Designing a minibinder against human protein LTO1 homolog

The target is human protein LTO1 homolog: AGSQDIFDAIVMADERFHGEGYREGYEEGSSLGVMEGRQHGTLHGAKIGSEIGCYQGFAFAWKCLLHSCTTEKDSRKMKVLESLIGMIQKFPYDDPTYDKLHEDLDKIRGKFKQFCSLLNVQPDFKISAEGSGLSF

The starting binder has 75 residues: YRDREILRKATKIRKQAVKDHIAEQGVEDIEYPPPKSPAGYIAWKERWKENARKEFAIMDVESRKLLAEADKEMQ

Modelled complex:
């Protein structure tokens, strides 16, 4: 099972060794670039899509919770939350050629942390207040 | 009871996002430059787009279900 992944790592182990150590065209051959592109695109695309999706899910859940609470303290939380949602919804997570991709992702990460911090600082009306134990 | 369920889901999602973010910070995440070959560049863009959309859609479906269940879209 896992042995194929090891051997597939580059088609590799034995077959590339006809004795000539291969000429190794594969390190610069045209198909090598395609395989590398596919692998990196798949990996990084999936990572960023998952991360942004999680931020959105979290934000939507809290939008529901805060919509039913209209205290003054919740007003600040809602303001930060709406900013976070706006940043998420305009973020082109599926376009790796966007030149500010990482810059904007870092802004989203910062806003996410800011919102999470607001949740921890004011936990006084949490529905599950006692023994919250969630000291992050 | 609905608020407790929503809070539980939000907490789980937060833990997942923090876990993924911390794991990425701890990995030698490269400044991966775009592939130089034209075919590699195209493959990179297409696979990124495809897989980012796939992963985002999984959470997006769940997120919108959550909104719909919580208040029927504001009812």
């Amino acid at each position: 099972a896992g042995s194929q992944d090891i051997f597939d790592a580059i088609v590799m182990a034995d077959e590339r060794f006809h004795g000539e150590g291969y000429r190794e065209g594969y390190e610069e051959g045209s198909s090598l670039g395609v395989m590398e592109g596919r692998q990196h695109g798949t990996l990084h695309g999936a990572k960023i899509g998952s991360e942004i999706g999680c931020y959105q899910g979290f934000a939507f859940a809290w939008k529901c919770l805060l919509h039913s609470c209209t205290t003054e303290k919740d007003s600040r939380k809602m303001k930060v939350l709406e900013s976070l949602i706006g940043m998420i919804q305009k973020f082109p997570y599926d376009d790796p050629t966007y030149d500010k991709l990482h810059e904007d992702l870092d802004k989203i990460r910062g806003k996410f942390k800011q919102f999470c911090s607001l949740l921890n600082v004011q936990p006084d009306f949490k529905i599950s207040a006692e023994g919250s134990g969630l000291s992050f | 009871y609905r608020d407790r369920e929503i809070l539980r889901k939000a907490t789980k999602i937060r833990k997942q996002a923090v876990k993924d973010h911390i794991a990425e910070q701890g990995v030698e995440d490269i400044e991966y430059p775009p592939p130089k070959s034209p075919a590699g560049y195209i493959a990179w863009k297409e696979r990124w787009k495809e897989n980012a959309r796939k992963e985002f859609a999984i959470m997006d479906v769940e997120s919108r279900k959550l909104l719909a269940e919580a208040d029927k879209e504001m009812q």

The site follows a glycine-rich target helix. Target Gly37, Gly41, Gly45, Gly49, Gly53 and Gly57 lack side chains, so the binder can approach the backbone closely. The binder's second helix lays Trp44, Trp48, Ala52, Phe56 and Met59 along this strip and also meets the target loop from Tyr93 to Thr97. Its first helix reaches target Phe58 and Trp62.

All structures and binding effects here come from computation, not experiment. Each variant is made from, and compared with, the best design so far.

E24W+R47S+E55Q+L67F is predicted to be harmless but no improvement. Binder Trp24 and Gln55 each gain a hydrogen bond to target Ser50, and binder Phe67 reaches target Ala61 and Leu65. However, the binder shifts and loses hydrogen bonds to target Gly41 and Gln56, perhaps cancelling the gains. The starting design stays.

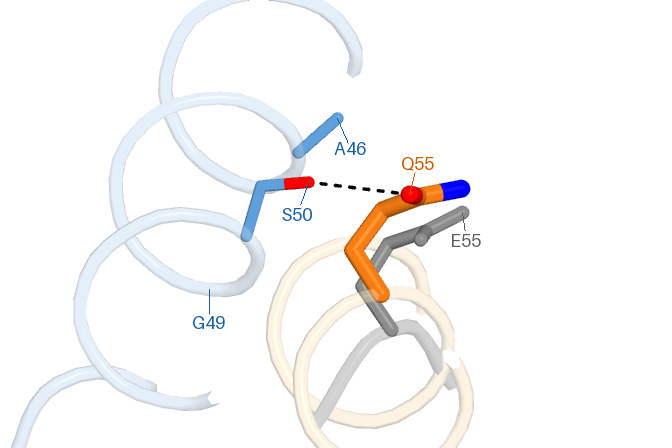
E55Q beside target Ala46, Gly49 and Ser50, with the old side chain gray, the new one orange and target residues blue. Throughout, dashed lines are the polar contacts of just the one model drawn; the text goes by what most predictions agree on, which may be fewer bonds.

K15A is predicted to be slightly helpful and is carried forward. The lysine has no stable partner, and the alanine only grazes target Phe112 and Cys116. The benefit may be indirect: the binder resettles, bringing its Thr11 against target Trp62 and its Asp29 into a salt bridge with target Arg109.

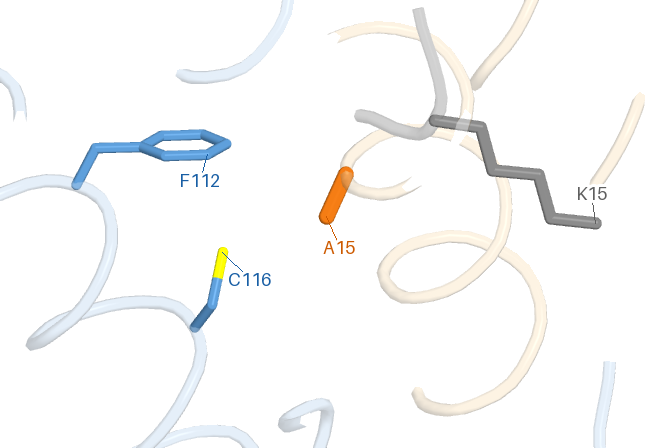
K15A with target Phe112 and Cys116.

For D60N, the prediction is very harmful, so aspartate stays. Binder Asp60 lies against target Gly53 and hydrogen-bonds to the backbone there and at Gly57. Asparagine is similar in size but uncharged. The variant cannot be placed reliably on the target, so no new contacts explain the loss.

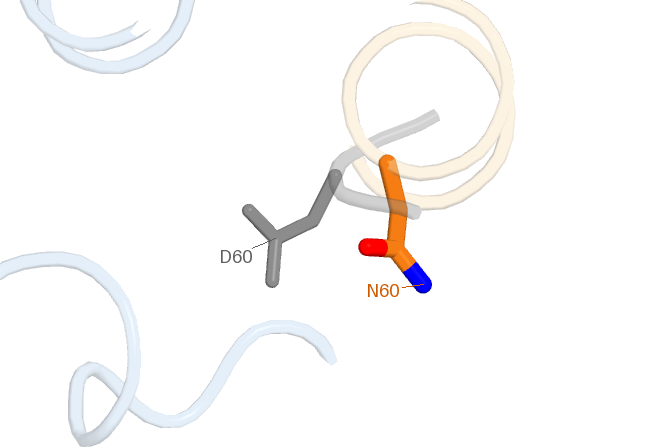
D60N, with the old binder laid onto the new pose and no target residue near enough to draw.

K9T+T11I+E28S+F56S is expected to be neutral and is not kept. Shrinking binder Phe56 gives up target Ile52, Gly53 and Gln56 but adds a hydrogen bond to target Tyr93. Binder Ile11 reaches target Leu119 and Val121, and binder Ser28 bonds to target Lys47 and Glu51, which may compensate. Binder position 9 remains unengaged.

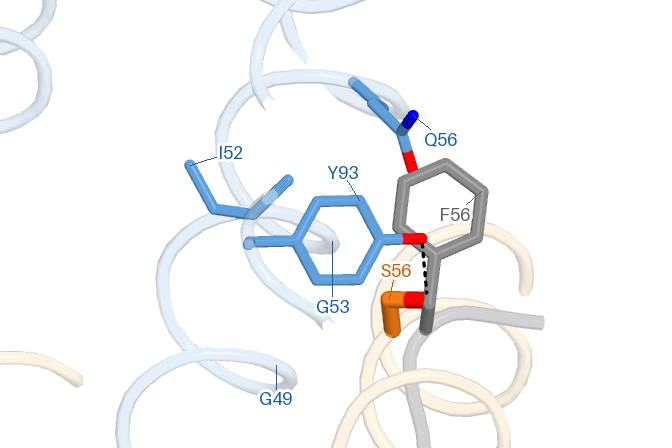
F56S among target Gly49, Ile52, Gly53, Gln56 and Tyr93.

E5R+K9F+D29E+S37Y is predicted to be strongly harmful and is dropped. Beforehand, binder Asp29 pairs with target Arg109, binder Ser37 brushes target Gly33, and the other two have no lasting contacts. Afterwards there is no dependable binding arrangement, and no single substitution can be blamed.

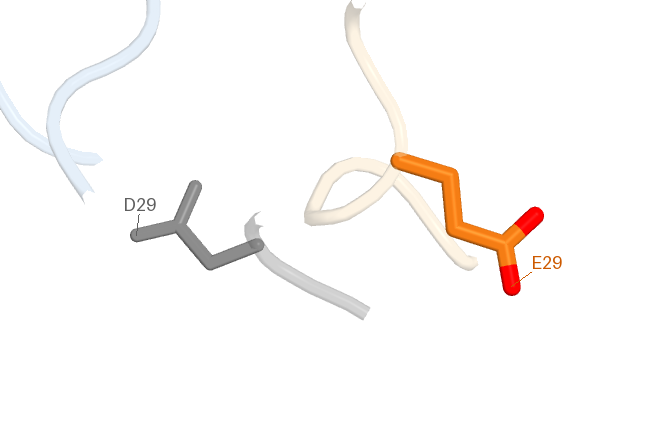
D29E, with the old binder overlaid on the new pose and no target residue within drawing range.

R64K comes out as harmless in the prediction, with no gain to keep. Binder Arg64 rests on target Gly57 and Phe60, whereas lysine finds no steady partner. Those contacts may be dispensable, or offset as the binder shifts and its Lys12 meets target Asp124 and Phe125.

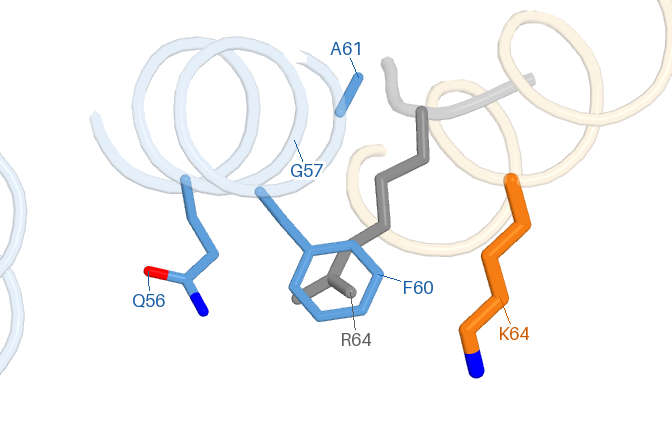
R64K near target Gln56, Gly57, Phe60 and Ala61.

R8H+R14F+W48Y+S63H is predicted to be very harmful and is set aside. It alters three contacting binder residues: Arg14 on target Phe58, Trp48 between the target's helix and loop, and Ser63 against target Cys54 and Gly57. Histidine might crowd that close approach, but without a reliable model of the complex the cause stays open.

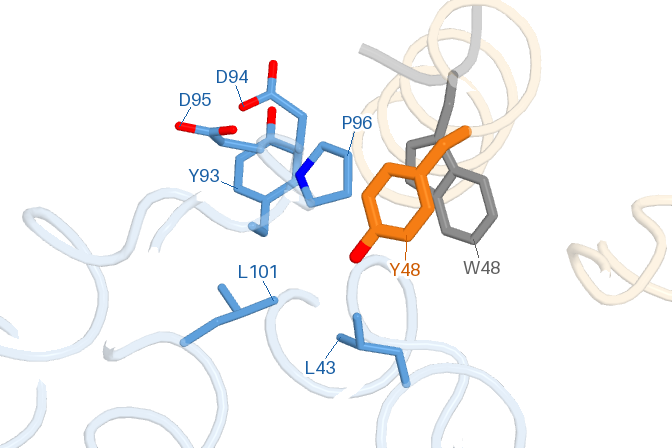
W48Y, with the old binder laid onto the new pose, near target Leu43, Tyr93, Asp94, Pro96 and Leu101.

D3P+I6F+R47S+E55L is predicted to be very helpful and becomes the best design so far. Two idle binder positions gain nonpolar partners: Pro3 meets target Leu119 and Val121, and Phe6 meets target Phe58. Binder Ser47 removes a positive charge beside target Arg38, while binder Leu55 puts an uncharged side chain on target Ala46 and Ser50. The binder also shifts, bringing its Leu7 to target Phe112. Added hydrophobic burial and reduced repulsion are plausible causes, though neither is isolated, and R47S also appears in an earlier neutral variant.

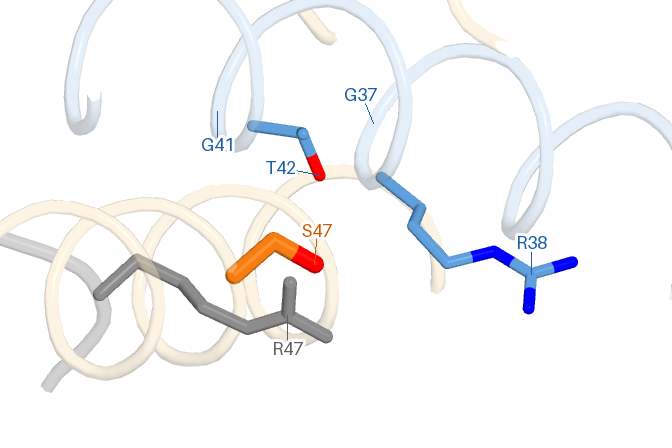
R47S beside target Gly37, Arg38, Gly41 and Thr42.

With W44F+A52N+M59L, the predicted effect is neutral, and nothing is kept. Binder Phe44 preserves the tryptophan's packing but loses its hydrogen bond to target His40, while binder Asn52 adds one to the backbone of target Tyr93. Binder Leu59 covers the same residues as methionine. Similar coverage may explain the tie.

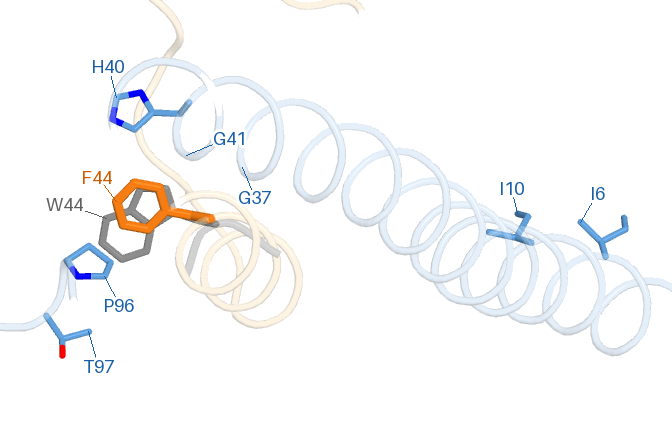
W44F with target residues including Gly37, His40, Gly41 and Pro96.

R4E+E31Y+M59W is predicted to be slightly helpful, and all three substitutions go forward. Binder Trp59 covers target Gly53 and Cys54, as methionine does, and adds hydrogen bonds to target Ser50. Binder Glu4 settles against target Val121, while binder Tyr31 has no stable contact. A flat ring with a hydrogen-bond donor may suit the glycine strip, but its share of the gain is unknown.

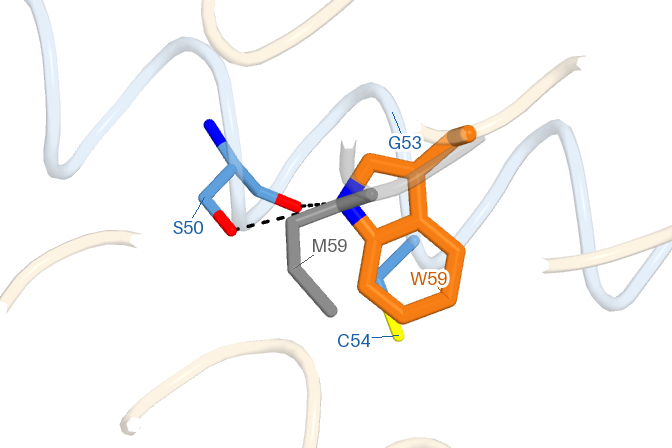
M59W against target Ser50, Gly53 and Cys54.

On its own, W48Y is predicted to be harmless, though it is not adopted. Tyrosine keeps most of the tryptophan's packing, losing target Leu101 and the hydrogen bond to the backbone of target Tyr93. This suggests that W48Y alone does not account for the earlier large loss, although the surrounding binder has since changed.

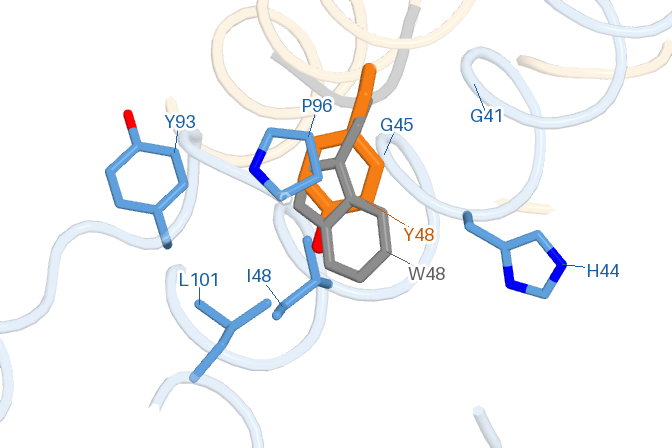
W48Y among target Gly41, His44, Gly45, Ile48, Tyr93, Pro96 and Leu101.

S47E is computed to be neutral, so serine remains. Glutamate retains the contacts with target Arg38 and Gly41, adding a salt bridge to that arginine and a hydrogen bond to target Thr42. The cost of stripping water from charged groups may cancel these additions.

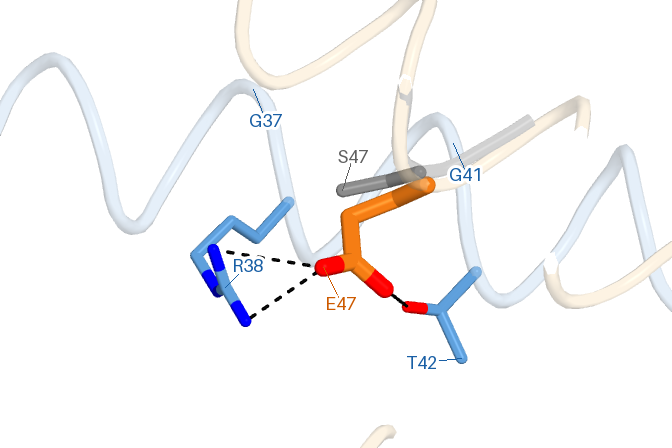
S47E beside target Gly37, Arg38, Gly41 and Thr42.

Y1M+R53K+F56K+W59M is predicted to be harmless overall and is not kept. Binder Met1 loses most of the tyrosine's contact with target Trp62 and Leu65, and binder Met59 gives up the bonds to target Ser50. Binder Lys53, however, preserves the salt bridge to target Asp94. Binder Lys56 still lies along target Gly49, Ile52 and Tyr93 and bonds to target Gln56, so its long chain may partly replace the ring.

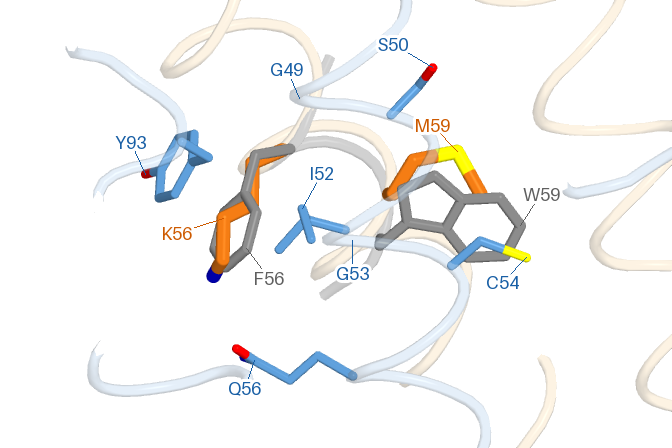
F56K and W59M with target Gly49, Ser50, Ile52, Gly53, Cys54, Gln56 and Tyr93.

The prediction for A39S is neutral, and alanine stays. Either side chain only skims target Ser30 and Val34, probably leaving the added hydroxyl little to do.

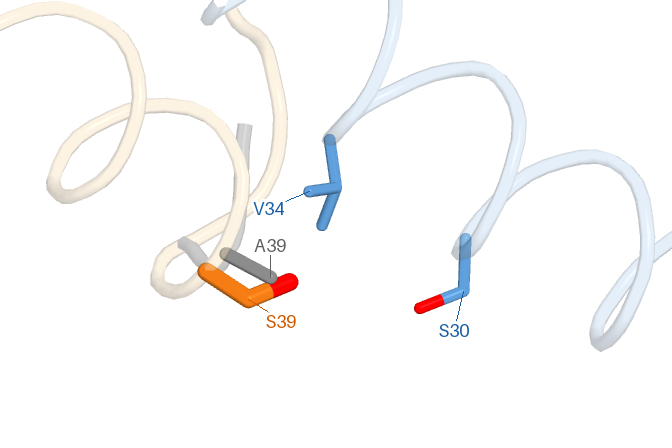
A39S near target Ser30 and Val34.

The best design overall carries D3P+R4E+I6F+K15A+E31Y+R47S+E55L+M59W and is predicted to be far better than the start: YRPEEFLRKATKIRAQAVKDHIAEQGVEDIYYPPPKSPAGYIAWKESWKENARKLFAIWDVESRKLLAEADKEMQ

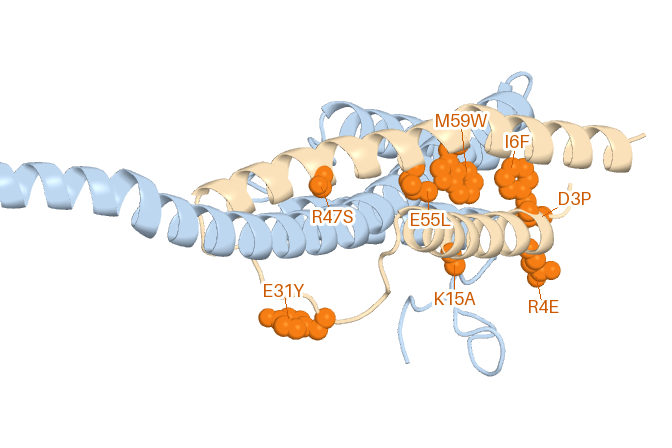
The final complex, with the target pale blue, the binder pale orange and side chains that differ from the start as orange spheres.

The predictions favor a binder that covers the target's glycine strip with broad side chains at binder positions 44, 48, 56 and 59. Tryptophan or a smaller aromatic serves at 44 and 48, while 56 and 59 accept more varied residues, at least alongside other substitutions. A positive residue at binder position 53 pairs with target Asp94. The largest predicted gain combines nonpolar binder residues at 3, 6 and 7, facing the target patch around Phe58, Leu119 and Val121, with leucine at binder position 55 and no positive charge at 47.

The predictions also favor keeping binder Asp60, where even asparagine is costly. Changes at binder positions 14, 29, 37 and 63 deserve caution, though they fare badly only as parts of groups. An extra hydrogen bond or salt bridge is not, by itself, a reason to expect tighter binding.